User: Here are a target and an antibody Fv.

The target, a PF04365 family protein from Leptospira: MNLLEDVFKRNIRITLERRRHFEEDHPEMFGQDEKIAECLSQPDQVRISKADSSVELFYKLFEATPVGRKYLCAVIKNRGEDLFLVTAYFTDKVKEGVVLYG

The starting Fv: VH: EVQLVESGGGLVQPGGSLRLSCAASGFTSSLSLTHWVRQSPGKGLEWVARIFLPNGSTRYADSVKGRFTISADTSKNTAYLQMNSLRAEDTAIYYCSRETVSDGDRAQYWGQGTLVTVSS VL: DIQMTQSPILLSASVGDRVTITCRASQDIFESLAWYQQRTNGSPRLLIYSADDLESGVPSRFSGSRSGTDFTLTISSLQPEDIADYYCQQSFEGLRTFGAGTKVEIK

The two are predicted to dock like this:
């Protein structure tokens, strides 16, 4: 289990179990730990999910990834005193939501 | 211009084997997730397996684990489904689908399907 | 395992009607849900991805929405060419589970 600091100086919990799950569902994310850390600490934008106000979406554009020029989206669940990474993936699209940063 | 074409379906006895092919053309990138999805007569869609072409990562539905193997030949832009120990409940139309964006919830391209009939 | 409960199984409506189809996930799948259309003897066609994003080339009468674990596909004005089966599919974790399907027909 790792802790990563985000742009807001909050500790984001990343468990081995969660990492295994999103790497299995998004196999292009294997080996992308540094990009995930960079997305959390230096995102282009952070948005609150329209569908779930406890979910925050961190986006950063990367010019080179295993699948080309893509945004990395890191999905954070905020439970107050516990913030954790739910999943991460590459995407062409930034979802709508209330802007928290950027 | 983008096409997926399945082949290799047919009639086979229980316990037999078949290999399905999914030939892709018109794609400008080999970076993709390729899926197999099947549909039994008069029933809904059932996801079967997927492969991520750059590194060969695979996943399987529990109903086919140990019997089916998904693979790919990137030089031919073709994915395969090797089906062994076939059972009557494997009778279905088998579709391949491909994603050119790796967000996992966007199976944008589909073939026309190939019929597999498992019957004595 | 994630279960997708889709309803109704059969939907009869008139041309021009607003129709809705729902899927409920057995656990939080966030926005990892897609909607597919399948016409008789046709292949599945992607309509909506990431819960509410319209696929390119899909008519704007189709829309998707999410409220927690409840997802809705809406056709704002049903057309004859919308006669088809409709499926939701989750892609969050584990198996990529489809709902059981909804048959839409014109009465």
């Amino acid at each position: 289990m790792n802790l990563l600091e985000d742009v807001f100086k909050r500790n984001i919990r990343i468990t081995l179990e969660r990492r295994r799950h999103f790497e299995e569902d998004h196999p292009e994310m294997f080996g992308q730990d540094e990009k995930i850390a960079e997305c959390l600490s230096q995102p282009d934008q952070v948005r609150i999910s329209k569908a779930d106000s406890s979910v925050e979406l961190f986006y950063k554009l990367f010019e080179a990834t295993p699948v080309g020029r893509k945004y990395l989206c890191a999905v954070i669940k905020n439970r107050g005193e516990d913030l954790f990474l739910v999943t991460a993936y590459f995407t062409d699209k930034v979802k709508e939501g209330v802007v928290l940063y950027g | 211009e983008v096409q997926l074409v399945e082949s290799g379906g047919g009639l086979v006895q229980p316990g037999g084997s078949l290999r399905l092919s999914c030939a892709a053309s018109g794609f400008t990138s080999s970076l993709s997730l390729t899926h197999w999805v099947r549909q039994s007569p008069g029933k809904g869609l059932e996801w079967v397996a997927r492969i991520f072409l750059p590194n060969g990562s695979t996943r399987y539905a529990d109903s086919v684990k140990g019997r089916f193997t998904i693979s790919a030949d990137t030089s031919k832009n073709t994915a395969y489904l090797q089906m062994n120990s076939l059972r009557a409940e494997d009778t279905a139309i088998y579709y391949c689908s491909r994603e050119t964006v790796s967000d996992g919830d966007r199976a944008q391209y589909w073939g026309q399907g190939t019929l597999v009939t498992v019957s004595s | 395992d994630i279960q997708m409960t889709q309803s109704p199984i059969l939907l009869s409506a008139s041309v021009g009607d607003r129709v809705t189809i729902t899927c409920r996930a057995s656990q939080d799948i966030f926005e990892s849900l897609a909607w597919y259309q399948q016409r008789t003897n046709g292949s599945p066609r992607l309509l909506i991805y990431s819960a509410d994003d319209l696929e390119s080339g899909v008519p704007s009468r189709f829309s998707g929405s999410r409220s927690g674990t409840d997802f809705t596909l809406t056709i704002s004005s049903l057309q004859p060419e919308d006669i088809a089966d409709y499926y939701c599919q989750q892609s969050f974790e584990g198996l990529r589970t489809f709902g059981a399907g909804t048959k839409v027909e014109i009465k």

Where is the site?

Model: It spans the target's mostly helical stretch from Glu23 to Glu28, strand residues such as Leu57, Lys70, Val75 and Tyr89, and loops carrying Pro66, Val67, Asp92 and Lys95. All structures and binding outcomes here come from prediction, not measurement. Numbering is sequential along each chain; binder residues are marked VH or VL, and unmarked residues are the target's. Each step is compared with the incumbent, the best design so far.

User: The start has no reliable pose, so its contacts are unknown. Will tyrosine in place of VH Leu31, with leucine in place of VL Phe30, let it engage the target more strongly?

Model: Yes, more strongly, by prediction, and both mutations are kept. VH Tyr31 hydrogen-bonds to the Glu28 backbone and lies against Glu28, Pro66 and Val67, while VL Leu30 meets Val86. Either nonpolar contact might help settle the pose.

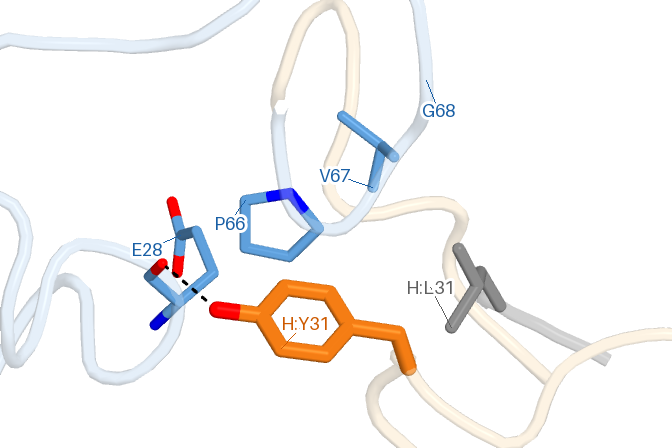
Tyrosine in place of VH Leu31 near Glu28, Pro66 and Val67, with old side chains gray, new ones orange and target residues blue. Here and below, any dashes link polar atoms that lie close in one sampled model; the description keeps to bonds found in a majority of the models.

User: VH Pro54, in CDR-H2, makes no lasting target contact. Identify the impact of tyrosine in its place.

Model: Predicted binding strength decreases sharply, and no reliable pose remains. Contacts do not explain this; proline's restricted backbone may shape the loop.

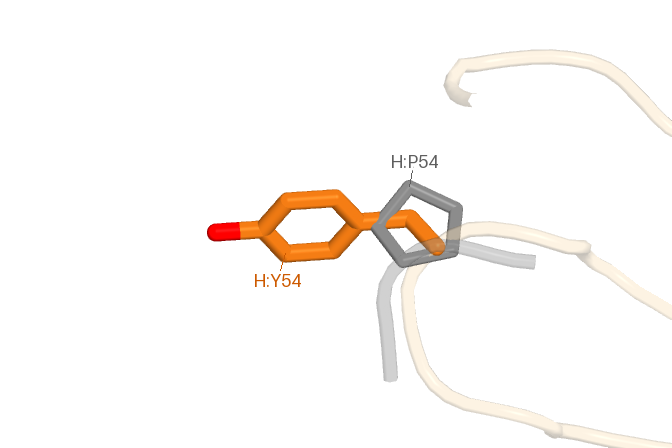
Tyrosine in place of VH Pro54, with no target residue near enough to draw.

User: VH Arg59 rests on Glu24 and forms a salt bridge with Asp25. Characterise the outcome of histidine in its place.

Model: Severely impaired binding is predicted, again without a dependable pose. Histidine is shorter and mostly uncharged, so it probably serves this acidic patch poorly.

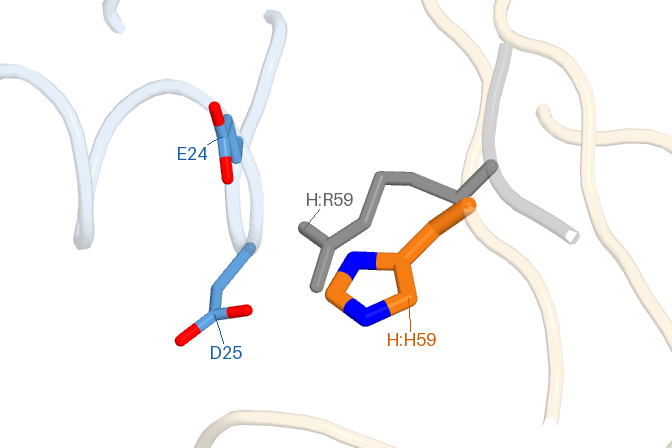
Histidine in place of VH Arg59, with Glu24 and Asp25.

User: VH Tyr31 touches Glu28, Pro66 and Val67, VH Phe52 covers Pro27 and Glu28, and VH Ser57 grazes Pro27. Does binding get worse or better with arginine, tryptophan and tyrosine in their respective places?

Model: Worse, the model suggests. VH Arg31 keeps only Pro66, VH Trp52 retains both partners, and VH Tyr57 hydrogen-bonds to Glu24. Elsewhere, VH Arg106 pairs with Asp92, but bonds from VH Ser102 to Lys70 and VL Glu31 to Lys95 disappear. The larger side chains may unsettle the fit, though none can be singled out.

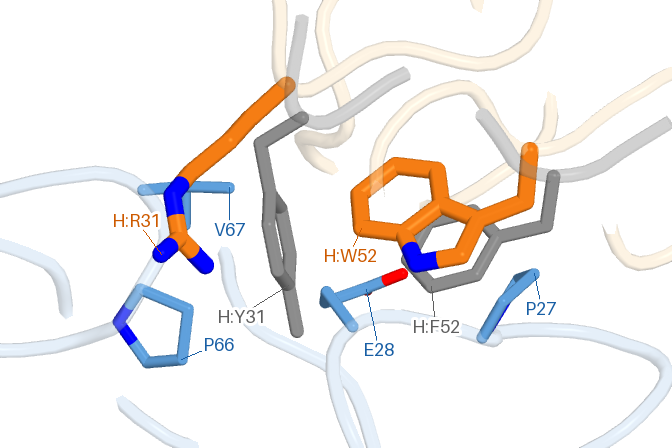
Arginine in place of VH Tyr31 and tryptophan in place of VH Phe52, with Pro27, Glu28, Pro66 and Val67.

User: VL Ser32, in CDR-L1, has no stable partner. Does leucine in its place weaken or strengthen the grip?

Model: It greatly strengthens the predicted grip, giving a new incumbent. VL Leu32 packs against Tyr89, and VL Leu30 moves there from Val86. VH Leu33 also reaches Pro27, although VL Glu31 loses its salt bridge. Burying Tyr89 under nonpolar side chains probably supplies the gain.

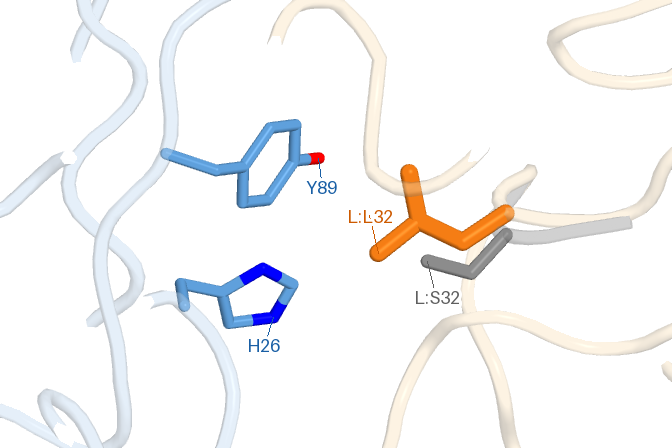
Leucine in place of VL Ser32 near His26 and Tyr89, with the old binder superimposed on the new pose.

User: VH Ser102 hydrogen-bonds to Lys70 and Asp92, and the VL Phe92 backbone to His26. Does the Fv bind better with alanine in place of the serine and aspartate in place of the phenylalanine?

Model: No, far worse in the prediction. VH Ala102 merely rests on Lys70, and VL Asp92 holds nothing consistently. VL Gly94 loses its bond to Asp25, and VL Leu30 leaves Tyr89. Lost hydrogen bonds or a new negative charge near the acidic patch could be responsible.

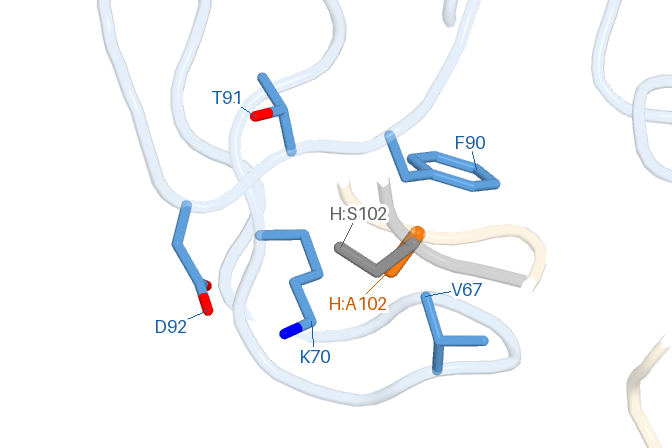
Alanine in place of VH Ser102, with Val67, Lys70, Phe90, Thr91 and Asp92.

User: VH Arg50 bonds to the Glu24 backbone and touches Pro27, VL Ser50 bonds to Lys95, and the VL Gly94 backbone bonds to Asp25. Will asparagine, tyrosine and threonine in their respective places give stronger engagement?

Model: No, predicted engagement is much weaker, with no trustworthy pose. Asparagine lacks arginine's reach and charge, while the other mutations add bulk at close contacts. Any of them might be the cause.

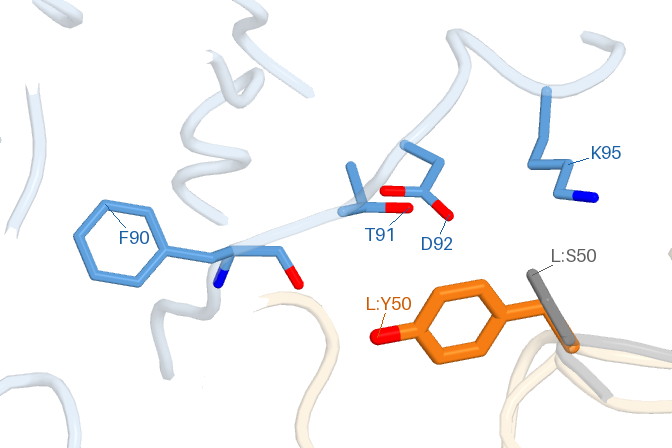
Tyrosine in place of VL Ser50 near Asp92 and Lys95, with the variant superimposed on the earlier pose.

User: VH Phe52 covers Pro27 and Glu28, and VL Leu30 touches Val75 and Tyr89. Identify the impact of tyrosine in place of the first and phenylalanine in place of the second.

Model: Computed binding strength decreases. VH Tyr52 keeps both partners, but VL Phe30 lies on Val55, Val75 and Val86, away from Tyr89. VH Tyr31 also releases Glu28. New contacts at Val67 and Thr87 apparently do not compensate, and either mutation may be at fault.

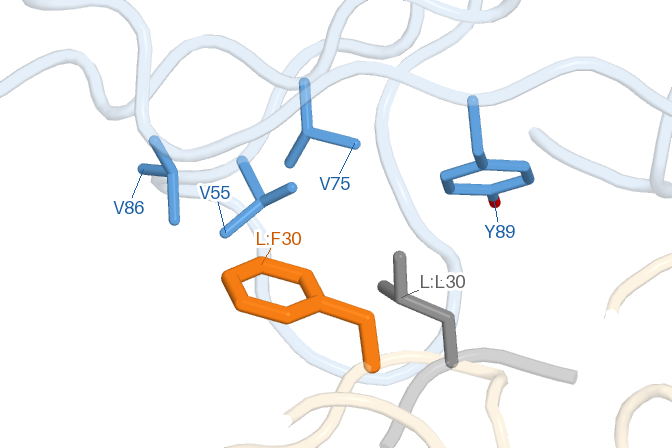
Phenylalanine in place of VL Leu30, with Val55, Val75, Val86 and Tyr89.

User: VH Tyr31 touches Glu28, Pro66 and Val67, VH Asn55 brushes Phe30, and VL Leu32 sits on Tyr89. Characterise the outcome of phenylalanine, arginine and proline in their respective places.

Model: Greatly impaired binding is expected, and the pose becomes uncertain. Proline is a plausible suspect, since it removes the leucine that helped earlier and may distort CDR-L1, but it is not tested alone.

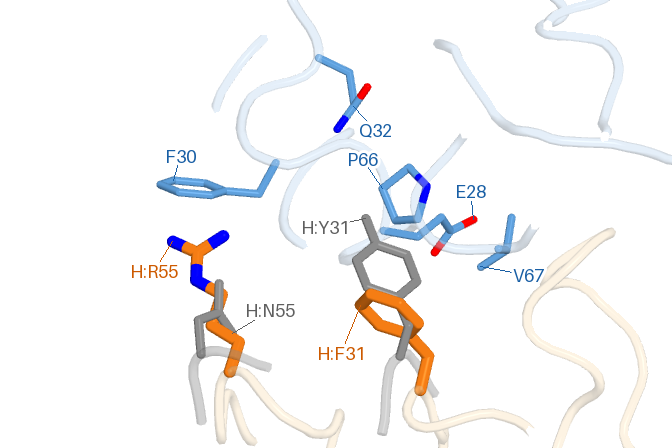
Phenylalanine in place of VH Tyr31 and arginine in place of VH Asn55, with Glu28, Phe30, Gln32, Pro66 and Val67.

User: VH Val101 leans on Glu28, and VL Glu93 only skims Asp25. Does binding get worse or better with proline in place of the valine and serine in place of the glutamate?

Model: Better, by prediction, and both are carried forward. VH Pro101 touches Glu28 and Val67, while VL Ser93 still skims Asp25. VL Arg96 gains a bond to the Asp25 backbone, and VH Asp103 packs against Asp92. A stiffer CDR-H3, less negative charge near Asp25, or both may help.

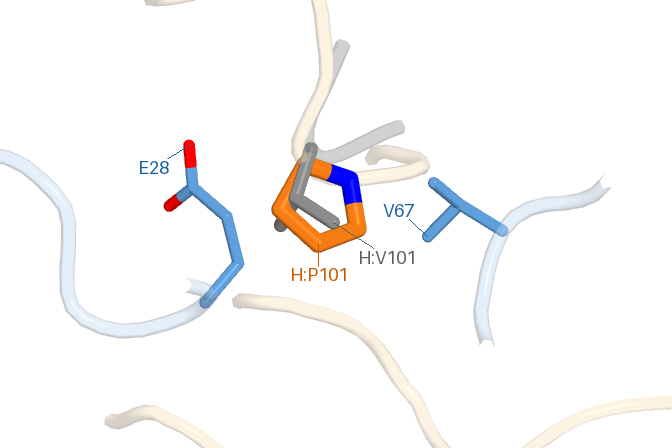
Proline in place of VH Val101, with Glu28 and Val67.

User: VH Glu99 has no regular partner, and VH Ser102 bonds to Lys70. VH Asp103 bonds to Phe90, Thr91 and the Asp92 backbone, close to that residue's negative charge. Do proline, glycine and asparagine in their respective places weaken or strengthen the grip?

Model: They strengthen the modelled grip, and this becomes the incumbent. VH Pro99 has no regular partner either, the VH Gly102 backbone bonds to Glu28, and VH Asn103 bonds to Lys70 and Asp92. Some contacts go, including VH Pro101 on Glu28. Relief of charge repulsion is a plausible reason, though loop reshaping may contribute.

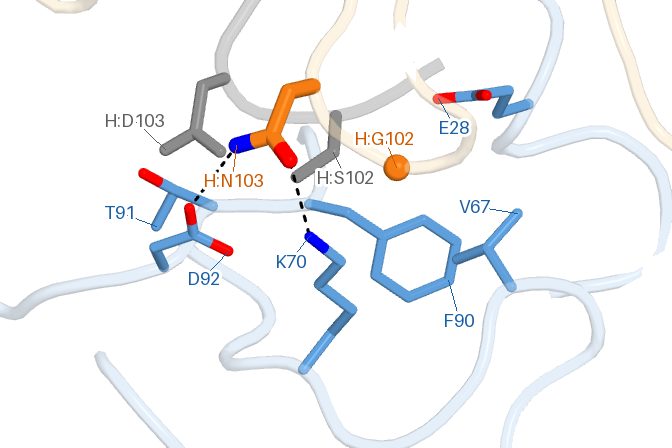
Asparagine in place of VH Asp103 and glycine in place of VH Ser102, with Glu28, Val67, Lys70 and Asp92.

User: VH Tyr31 now bonds to the backbones of Glu28 and Phe30 and packs against Glu28, Pro66 and Val67. Does the Fv bind better with isoleucine in its place?

Model: No, about the same by prediction, so the incumbent stays. VH Ile31 only grazes Pro66 and Val67. The tyrosine's contacts apparently add little in this design.

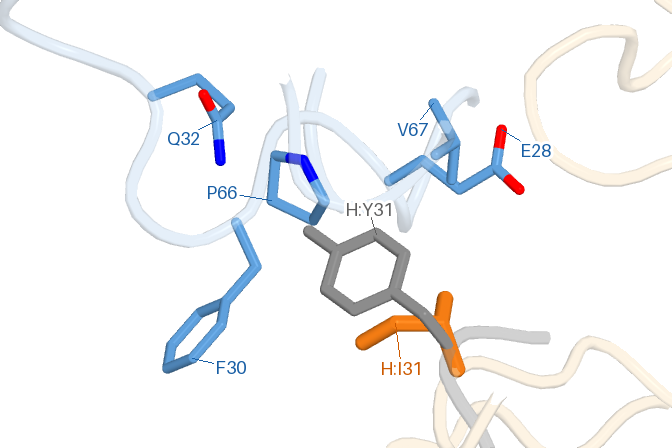
Isoleucine in place of VH Tyr31, with Glu28, Phe30, Gln32, Pro66 and Val67.

User: Will serine in place of that same VH Tyr31, with asparagine in place of VL Asp52, which forms a salt bridge with Lys95, give stronger engagement?

Model: No, predicted engagement is about as strong, and neither is kept. VH Ser31 brushes Glu28, Pro66 and Val67, and VL Asn52 hydrogen-bonds to Lys95. A neutral partner seems adequate there.

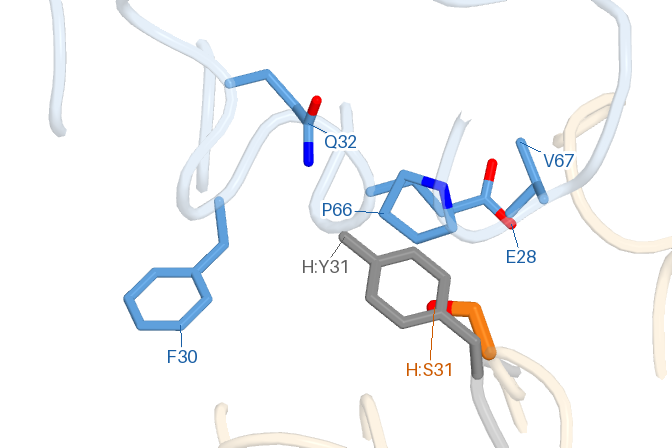
Serine in place of VH Tyr31, with Glu28, Phe30, Gln32, Pro66 and Val67.

User: VH Phe52 covers Pro27 and Glu28, while VL Leu30 touches Leu57, Val75 and Tyr89. Identify the impact of leucine in place of the first and phenylalanine in place of the second.

Model: Predicted binding strength decreases steeply. VH Leu52 keeps only Pro27, and VL Phe30 trades Tyr89 for Val55. VH Tyr31 and VH Gly102 lose contacts with Glu28, despite gains elsewhere, such as VH Arg59 pairing with Glu24. Both mutations plausibly spoil the packing.

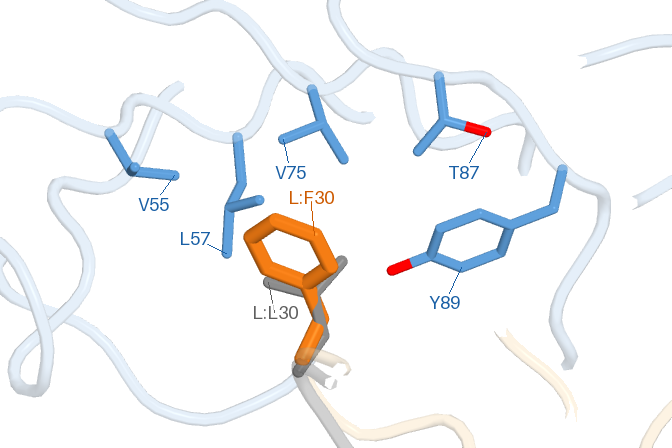
Phenylalanine in place of VL Leu30, with Val55, Leu57, Val75, Thr87 and Tyr89.

User: Characterise the outcome of valine in place of VH Phe52, which covers Pro27 and Glu28, with glutamate in place of VL Tyr49, a framework residue bonded to Asp92.

Model: Heavily impaired binding is predicted, with a shifted pose. VH Val52 touches Glu24 and Pro27, VL Glu49 finds no lasting partner, and VH Arg50 loses its Glu24 backbone bond. Valine may be too small, and Asp92 may repel glutamate.

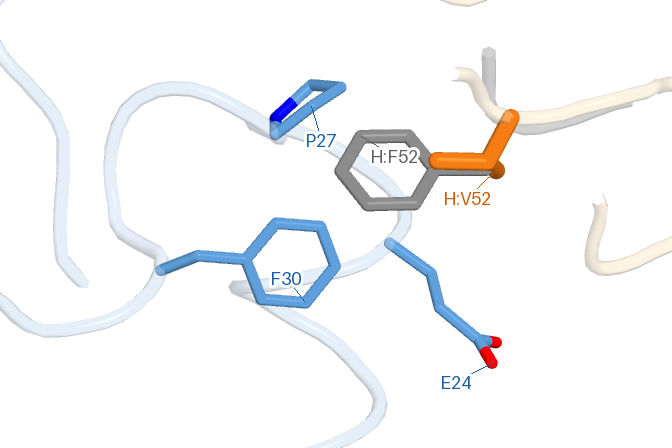
Valine in place of VH Phe52 near Glu24, Pro27 and Phe30, with the old binder superimposed on the new pose.

User: VH Tyr31 touches Glu28, Phe30, Pro66 and Val67, and the VH Gly102 backbone bonds to Glu28. Does binding get worse or better with serine in place of the tyrosine and aspartate in place of the glycine?

Model: Worse, as modelled. VH Ser31 bonds to the Pro66 backbone, and the VH Asp102 backbone to Lys70, but VH Asn103 loses both its bonds. Since this serine is tolerated in an earlier step, aspartate near acidic Glu28 and Asp92 is the likelier cause.

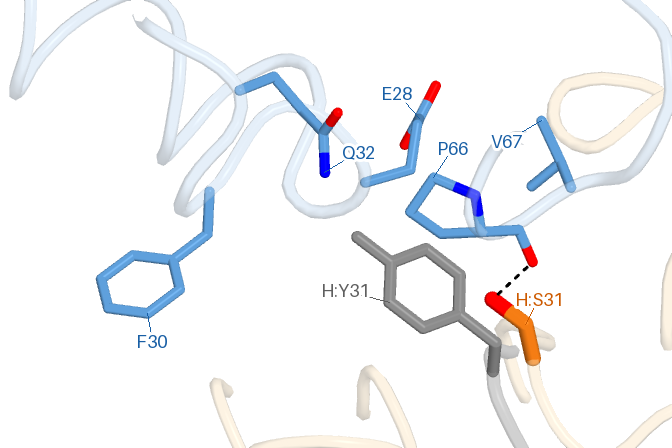
Serine in place of VH Tyr31, with Glu28, Phe30, Gln32, Pro66 and Val67.

User: VH Arg59 pairs with Asp25, VH Gly102 bonds to Glu28, and VL Leu30 touches Leu57, Val75 and Tyr89. Do lysine, asparagine and arginine in their respective places weaken or strengthen the grip?

Model: They weaken the predicted grip. VH Lys59 switches to Glu24, VH Asn102 makes only glancing contacts, and VL Arg30 loses Val75. VL Arg66 gains a salt bridge with Glu96, but VH Asn103 again releases Lys70 and Asp92. A disturbed CDR-H3 or a charge on the nonpolar patch could explain it.

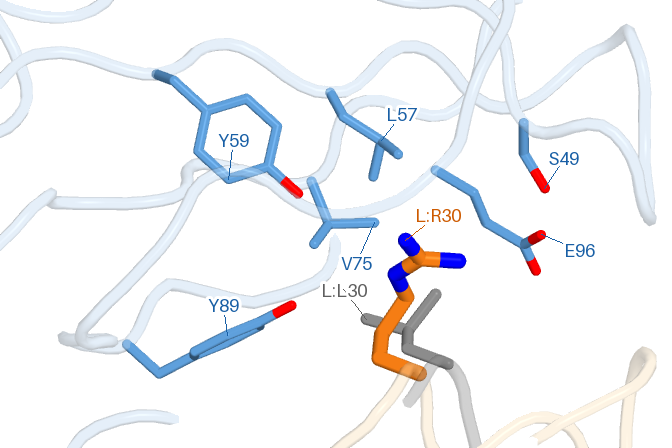
Arginine in place of VL Leu30, with Leu57, Tyr59, Val75 and Tyr89.

User: Which design is best overall?

Model: The incumbent carrying VH Tyr31, Pro99, Pro101, Gly102 and Asn103, with VL Leu30, Leu32 and Ser93. It has a confidently modelled interface and is predicted to bind far better than the start.

Its sequence is: VH: EVQLVESGGGLVQPGGSLRLSCAASGFTSSYSLTHWVRQSPGKGLEWVARIFLPNGSTRYADSVKGRFTISADTSKNTAYLQMNSLRAEDTAIYYCSRPTPGNGDRAQYWGQGTLVTVSS VL: DIQMTQSPILLSASVGDRVTITCRASQDILELLAWYQQRTNGSPRLLIYSADDLESGVPSRFSGSRSGTDFTLTISSLQPEDIADYYCQQSFSGLRTFGAGTKVEIK

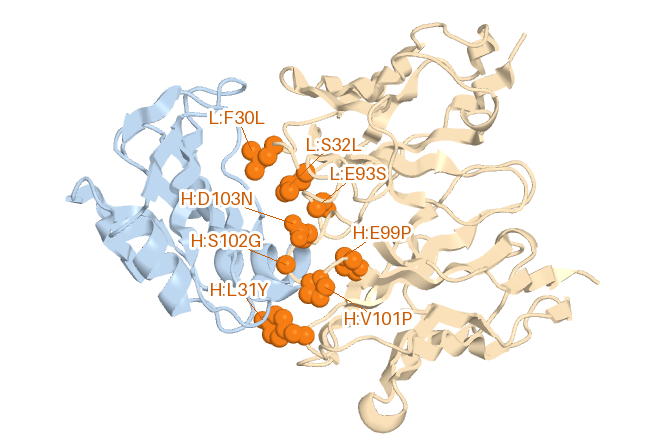
The final complex, with the target pale blue, the binder pale orange and side chains that differ from the start as orange spheres.

User: What does this target want from a binder?

Model: The predictions favor leucines at VL 32 and VL 30, covering Tyr89 and neighboring Leu57 and Val75; VL Leu32 is the clearest single gain. They favor VH Arg50, VH Arg59 and VL Arg96 facing Glu24 and Asp25, VH Phe52 over Pro27 and Glu28, and VH Pro54 retained. In CDR-H3 they favor proline, glycine and neutral asparagine at VH 101 to 103, against Val67, Glu28, Lys70 and Asp92. Acidic or polar CDR-L2 side chains meet Lys93 and Lys95, while VH 31 tolerates isoleucine or serine.

They disfavor histidine at VH 59 and tyrosine at VH 54. Less certainly, because these mutations come in combinations, they disfavor replacing VH Phe52 or VH Gly102, phenylalanine or arginine at VL 30, and new negative charges near the target's acidic residues.